# Design review of a minibinder against a Nocardioides DUF732 domain-containing protein

The starting design was a 63-residue, four-helix minibinder that laid its second helix against a largely helical face of the target, a DUF732 domain-containing protein from Nocardioides.

Target: MPRTVLAVPLLALLLTGCSGDSATPGSSGATRSSDASAAPEVRAGLAALYAGDRPGEEDTRNGECFADALLDRVSTAELEEAGVVVGGQVAATSPELEPDLAETWVDAMFSCMDFVEESARAQVAFTKGAVDWREYAACLRAELDEDAVRAAVVGMLSGDWRTPEVAALTDAQAECSAQADPR

Starting design: MVVEKLLKLLSFKEKRIFIIYFPAFVVAYLKYVEENGVDLEDEEGFKKFGKLFEEFYEEEFNN

Here is the predicted structure of the unmutated complex.
């Protein structure tokens, strides 16, 4: 009972933090902080956001790549303003991203993965080997350039799933999966 | 064909899985809806399905 009072001091620290987060011009020289200055908890949280709870080795590696790439492109303060980081920790669910942040997010994501190759592996996995990996990948690359794929994913992350780019990507995936599946 | 407002419920990992596995994710969801008698636009059912598909994804890549 008496040490329940410890929870009150933590709440008071949060309230005291109001004055600490007041426009302290700590941003005055820190425009392009590298990921080397980001808290380890934020980096680990971003990697986990990409990789999930039970990642394989590739997802673990790509999640770490993603975290580093994102922190090279945005500050922790920007992530806090967007609601990605809350109370010094990455939120378990990412919010809908403003378009500019979504673009940066996709740049970080695509610096660490090859979308066409991952989608091809996914088609093989889902069809238990029926889809020809190389045929699917070649079809998709012939239908879409990288900018079209990037724009589609930006739309998805910013909550605009009805763009022509999203439609183009999803239509191409469906068509290419069918063409590469001899069944 | 999946309602846009439902897709907004997906986590970043689930959105990544959704688009990498398109159209399989949608096909699997429609089958799930039919088999379980779930309303196609039910948010809680869709979130539950998203987690089931993520478990499928992890089993395929983690053996």
């Amino acid at each position: 009972m008496p040490r329940t009072v410890l929870a009150v001091p933590l709440l008071a620290l949060l309230l005291t933090g109001c004055s600490g987060d007041s426009a302290t011009p700590g941003s005055s020289g820190a425009t392009r902080s590298s990921d080397a200055s980001a808290a380890p908890e934020v980096r680990a949280g971003l990697a986990a956001l990409y990789a999930g709870d039970r990642p394989g080795e590739e997802d673990t590696r790509n999640g770490e790549c993603f975290a580093d790439a994102l922190l090279d492109r945005v500050s922790t303060a920007e992530l806090e303003e967007a609601g990605v980081v809350v109370g010094g920790q990455v939120a378990a669910t990412s919010p809908e991203l403003e378009p500019d942040l979504a673009e940066t997010w996709v740049d970080a994501m695509f610096s660490c993965m090859d979308f066409v190759e991952e989608s091809a592996r996914a088609q093989v996995a889902f069809t238990k080997g029926a889809v020809d990996w190389r045929e699917y990948a070649a079809c998709l690359r012939a239908e879409l350039d990288e900018d079209a794929v990037r724009a589609a994913v930006v739309g998805m992350l910013s909550g605009d799933w009805r763009t022509p780019e999203v439609a183009a990507l999803t239509d191409a995936q469906a068509e290419c999966s069918a063409q590469a599946d001899p069944r | 064909m999946v309602v846009e407002k439902l897709l907004k419920l997906l986590s970043f990992k689930e959105k990544r899985i959704f688009i990498i596995y398109f159209p399989a994710f949608v096909v699997a969801y429609l089958k799930y809806v039919e088999e379980n008698g779930v309303d196609l636009e039910d948010e809680e059912g869709f979130k539950k399905f998203g987690k089931l598909f993520e478990e499928f994804y992890e089993e395929e890549f983690n053996n």

From helix 2, binder Phe12, Ile19 and Ile20 reached hydrophobic target side chains, while Arg16 paired with target Asp59. Helix 1 lay beside target Trp161, and helices 3 and 4 both met target Phe126. All structures and effects on binding here were computed judgments of a modelled interface, and none was measured.

Mutant 1. Binder Phe12 to Met replaced a ring nestled among target Leu49, Tyr50, Phe66, Trp105, Met109 and Leu157. Predicted affinity fell sharply from that of the starting design. The mutant could not be placed reliably on the target, perhaps because a flexible chain fills this aromatic pocket less well than a flat ring.

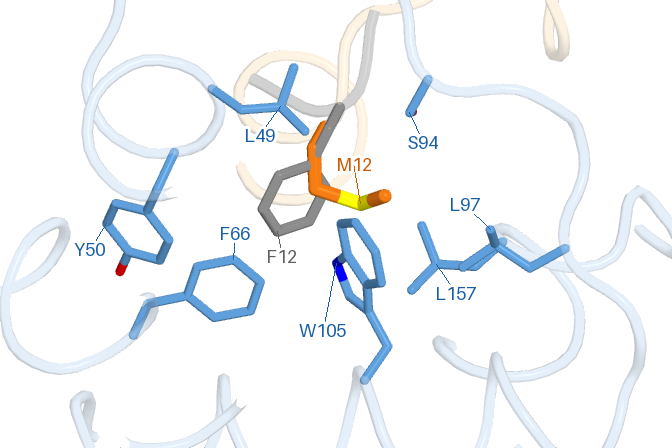
Binder Phe12 to Met, with the old side chain in gray, the new one in orange, and target residues including Tyr50, Phe66 and Trp105 in blue. The close-ups each come from a single predicted structure, whose polar contacts are dashed; some don't hold up in repeat predictions, and the text doesn't count them.

Mutant 2. Binder Phe22 to Ser altered the loop after helix 2, where the ring rested on target Thr170 and Gln173 and the backbone hydrogen-bonded to target Gln123. The edit was predicted to destabilize the complex severely. No dependable pose emerged, leaving it unclear whether losing the ring or introducing serine was responsible.

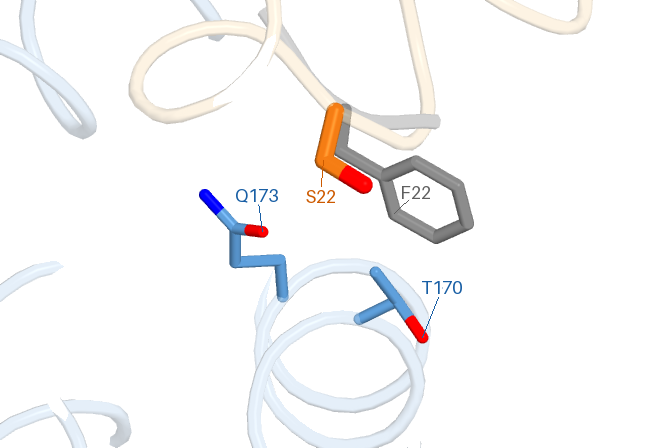
Binder Phe22 to Ser beside target Thr170 and Gln173.

Mutant 3. Binder Arg16 to Leu exchanged a side chain that formed a salt bridge with target Asp59, hydrogen-bonded to the backbone of target Tyr50, and lay against Tyr50 and Met109. The result was a far poorer predicted binder, with no trustworthy placement. Leucine can make neither polar interaction, which probably accounted for the loss.

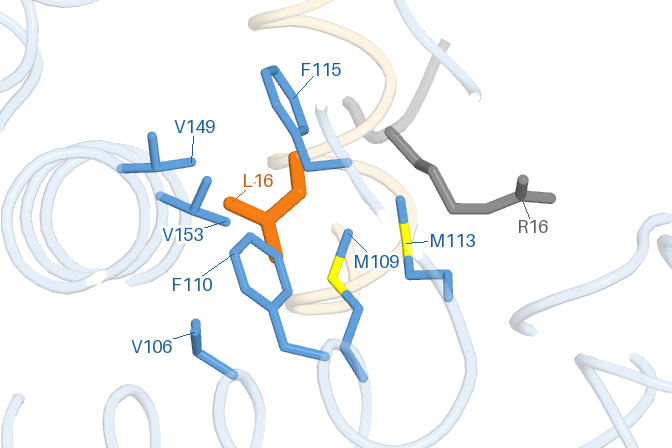
Binder Arg16 to Leu with target Met109, Phe110 and Phe115.

Mutant 4. Binder Ile19 to Arg changed a helix 2 residue that touched target Phe115, Met156 and Leu169 and made a backbone hydrogen bond to target Gln173. It was computed to be highly unfavorable. The binding geometry became uncertain, plausibly because a long, charged side chain is costly to bury among nonpolar groups.

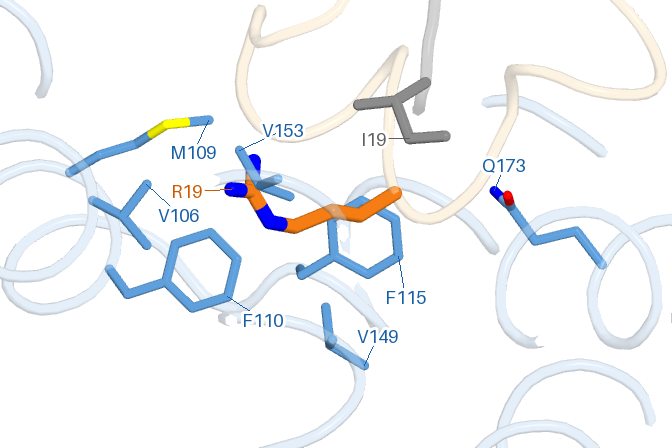
Binder Ile19 to Arg among target Phe110, Phe115, Val153 and Gln173.

Mutant 5. Binder Tyr21 to Phe removed the hydroxyl from a ring lying on target Ala122 and Phe126 at the end of helix 2. Predicted affinity rose greatly, and this mutant became the incumbent, the design on which further edits were made. The ring kept its partners, the backbone of binder Ile20 gained a hydrogen bond to target Gln123, and binder Asn62 gained one to target Asp59. Phenylalanine likely avoided the cost of stripping water from a hydroxyl at a nonpolar patch.

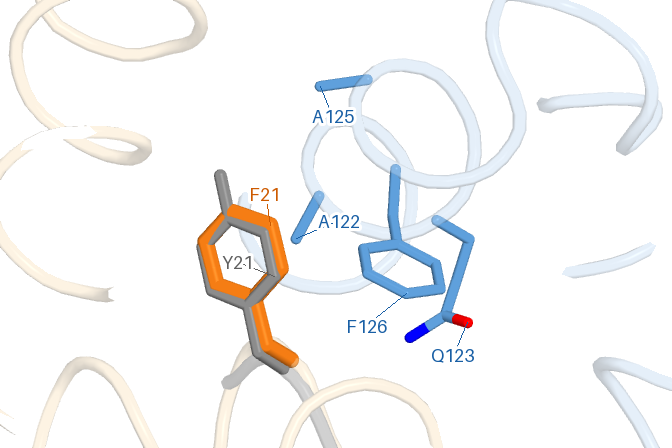
Binder Tyr21 to Phe against target Ala122 and Phe126.

Mutant 6. Binder Phe61 to Glu put an acid in helix 4 where the ring had leaned on target Arg121 and Ala122. The edit was predicted to impair binding badly. No reliable pose was found, suggesting that any pairing with the target arginine could not replace nonpolar packing.

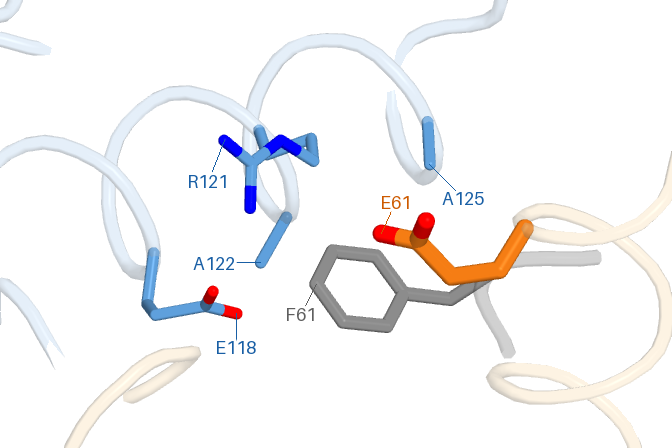
Binder Phe61 to Glu near target Glu118, Arg121 and Ala122.

Mutant 7. Binder Glu4 to Asp shortened a helix 1 acid that paired with target Arg162, touched target Trp161 and hydrogen-bonded to its backbone, and sat near the like charge of target Asp160. Predicted affinity was essentially unchanged, and the incumbent stayed. Aspartate kept only the packing and salt bridge with Arg162. Reduced repulsion may have offset the lost Trp161 contacts.

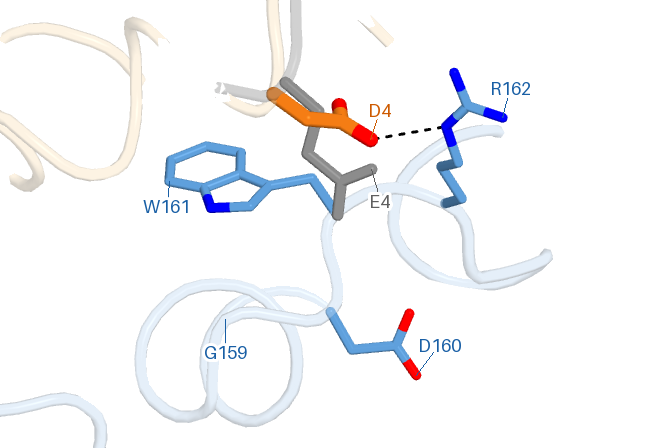
Binder Glu4 to Asp beside target Asp160, Trp161 and Arg162.

Mutant 8. Binder Phe12 to Tyr added a hydroxyl to the ring in the pocket lined by target Tyr50, Phe66 and Trp105. The edit was computed to be about neutral and was not kept. Tyrosine retained all the pocket contacts, although helix 4 lost some of its hold on target Gly56 and Asp59. Set beside methionine, this implied that the aromatic ring was what mattered.

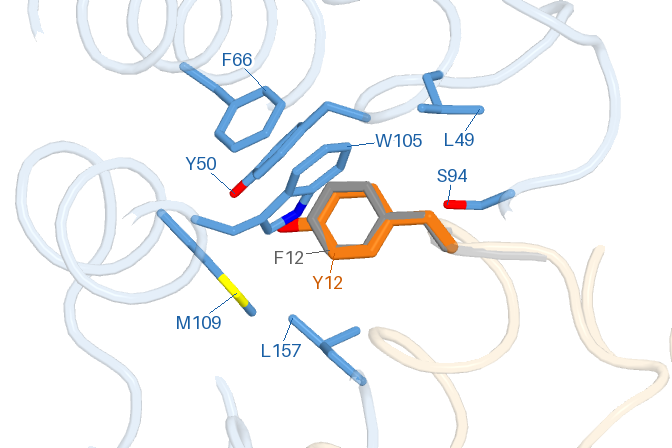
Binder Phe12 to Tyr among target Tyr50, Phe66, Trp105 and Leu157.

Mutant 9. Binder Phe22 to Thr placed a small, branched residue where the ring had met target Thr170 and Gln173. Predicted affinity dropped steeply. Threonine touched only Thr170 and lost the backbone hydrogen bond to target Gln123, while binder Ile19 traded target Leu169 for Val153. Branching close to the backbone may have suited this loop poorly.

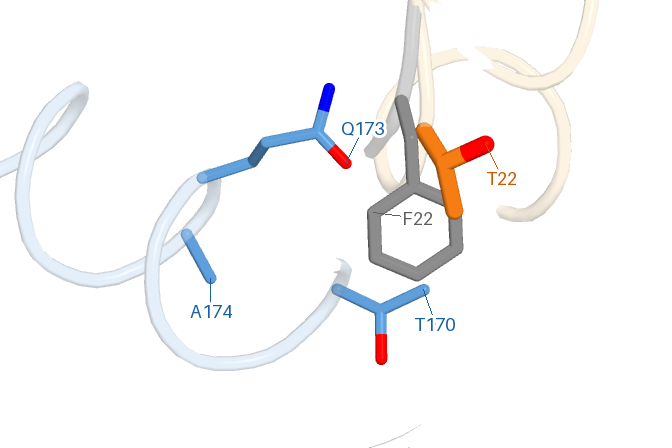
Binder Phe22 to Thr near target Thr170, Gln173 and Ala174.

Mutant 10. Binder Phe22 to Gly removed altogether the side chain that lay on target Thr170 and Gln173. The edit was predicted to stabilize the complex and joined Phe21 in the incumbent. Glycine merely grazed Gln173, but binder Lys13 gained a salt bridge to target Asp59 and binder Ile20 a backbone hydrogen bond to Gln173, while other contacts came and went. Since serine and threonine had fared badly, the benefit probably came from glycine's backbone freedom more than from small size.

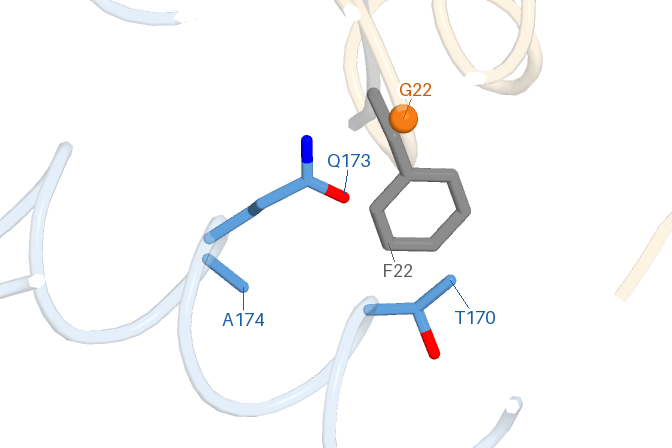
Binder Phe22 to Gly near target Thr170, Gln173 and Ala174.

Mutant 11. Binder Tyr57 to Asn shortened a helix 4 residue that pressed against target Asp59 and hydrogen-bonded to it. This was a much poorer predicted binder than the incumbent. Its position on the target was unresolved; asparagine can donate a hydrogen bond, but presumably lacked the reach and bulk of tyrosine.

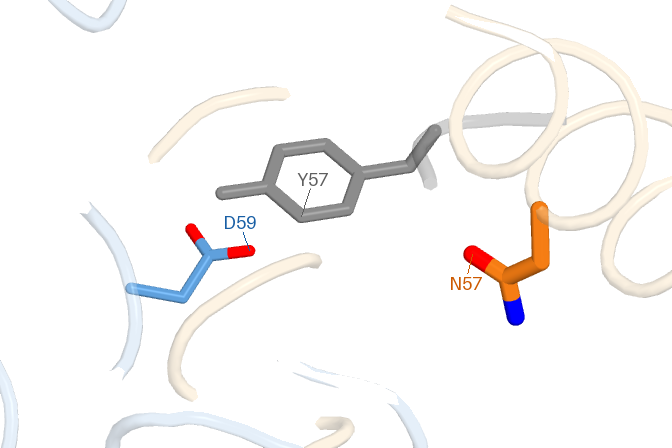
Binder Tyr57 to Asn opposite target Asp59.

Mutant 12. Binder Val27 to Glu introduced a charge in helix 3, where valine touched target Phe126. It was predicted to improve binding and was carried forward with Phe21 and Gly22. Glutamate still contacted Phe126 and formed no salt bridge with the target. Elsewhere, binder Ile19 reached target Phe110, binder Glu4 regained its bond to the target Trp161 backbone, and binder Lys13 lost its pairing with target Asp59. The local contacts did not explain the gain.

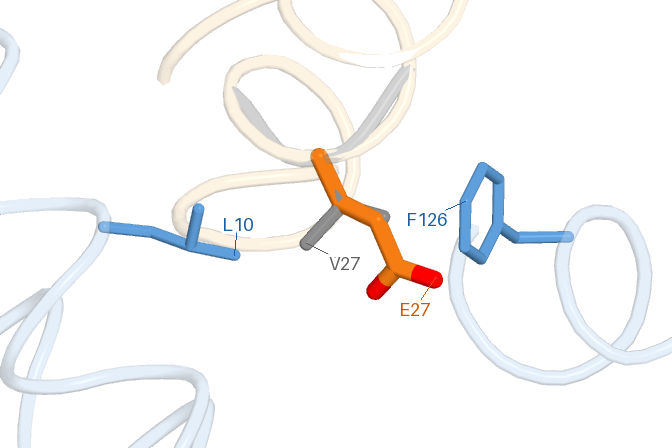
Binder Val27 to Glu beside target Phe126.

Mutant 13. Binder Ile19 to Thr put a smaller, polar residue at a position now surrounded by target Phe110, Phe115, Val153 and Met156. The edit was computed to be strongly unfavorable. Threonine fell short of Phe110, the binder shifted, and binder Glu4 parted from target Trp161. As with arginine, polarity seemed ill suited to this hydrophobic pocket.

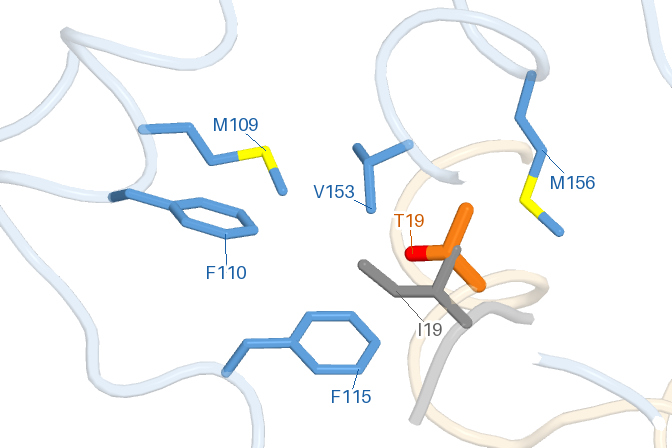
Binder Ile19 to Thr among target Phe110, Phe115, Val153 and Met156.

Mutant 14. Binder Lys8 to Thr replaced a helix 1 residue that formed a salt bridge with target Glu96 and touched target Gly159. Predicted affinity held roughly steady, so the incumbent remained. Threonine only brushed target Trp161. The lost salt bridge apparently contributed little, as is common for ion pairs exposed to water.

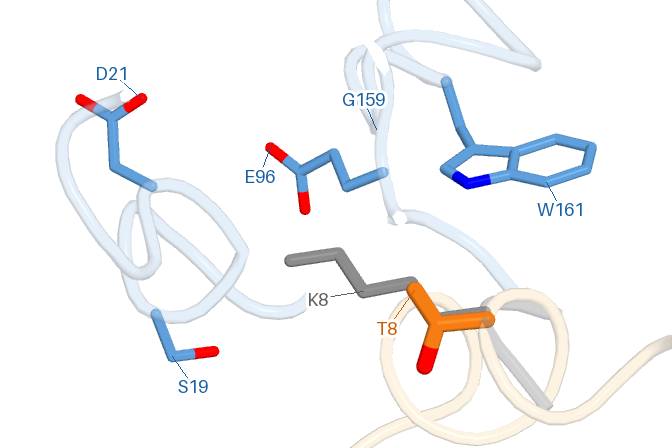
Binder Lys8 to Thr with target Glu96, Gly159 and Trp161.

Mutant 15. Binder Phe18 to Met took away a helix 2 ring that sat against target Met156 and Trp161. The edit was predicted to destabilize the complex greatly. Methionine found no consistent partner, and the binder moved, losing helix 1 contacts with the target loop around Trp161. The rigid ring had probably braced the binder there.

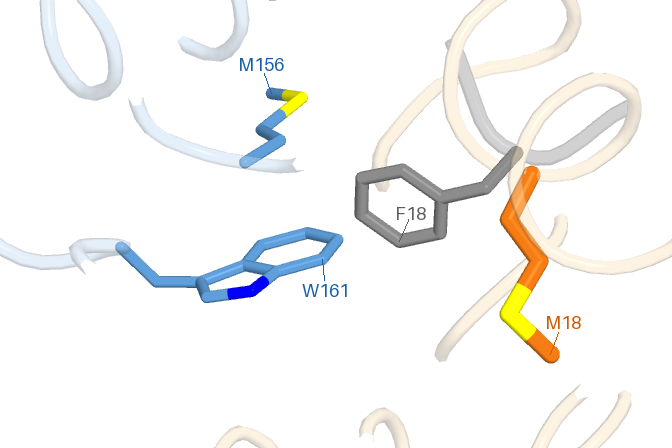
Binder Phe18 to Met beside target Met156 and Trp161.

Mutant 16. Binder Phe61 to Ile swapped an aromatic residue for an aliphatic one where it touched target Arg121 and Ala122 and made a backbone hydrogen bond to Arg121. The mutant was a comparable predicted binder and was not adopted. Isoleucine lost that bond but kept the packing and reached target Ala125, which binder Glu60 no longer touched. Given the glutamate result, hydrophobic character appeared to count for more than aromaticity.

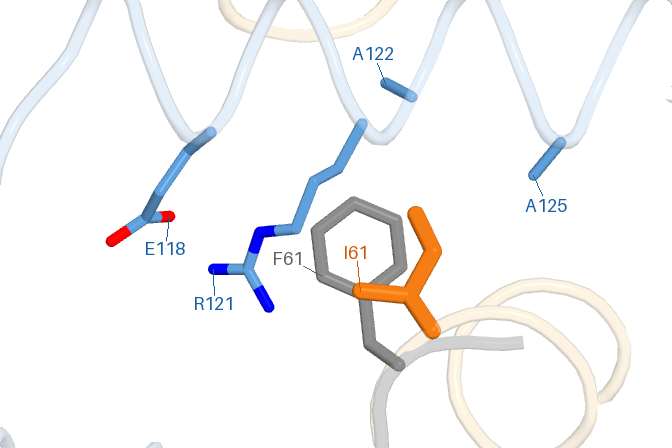
Binder Phe61 to Ile against target Arg121, Ala122 and Ala125.

The best design overall was mutant 12, which combined Tyr21 to Phe, Phe22 to Gly and Val27 to Glu. It was a far better predicted binder than the starting design, and its interface was modelled with confidence.

Final design: MVVEKLLKLLSFKEKRIFIIFGPAFVEAYLKYVEENGVDLEDEEGFKKFGKLFEEFYEEEFNN

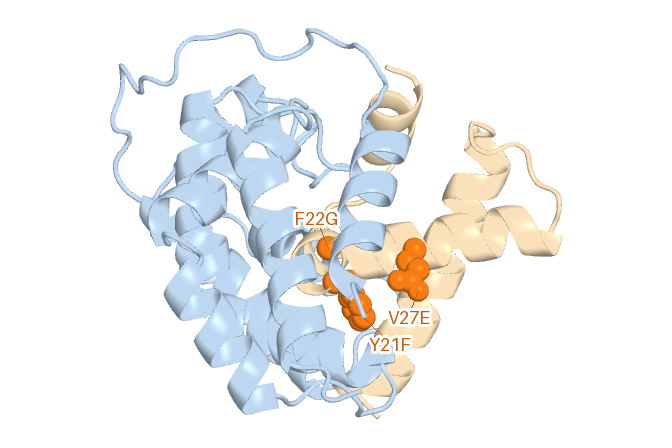
The final complex, with the target in pale blue, the binder in pale orange, and side chains that differ from the start as orange spheres.

The predictions favored an interface carried by binder helix 2. They called for an aromatic ring at position 12 in the pocket around target Trp105, arginine at 16 for target Asp59, phenylalanine at 18 against target Trp161, a nonpolar side chain such as isoleucine at 19 beside target Phe115, and phenylalanine over tyrosine at 21 on target Phe126. Beyond that helix they preferred glycine at 22, tyrosine at 57, a hydrophobic residue at 61 and, for unclear reasons, glutamate at 27. Binder positions 4 and 8 each tolerated the edit tried. The predictions argued against methionine at 12 or 18, leucine at 16, polar or charged residues at 19, serine or threonine at 22, asparagine at 57 and an acid at 61.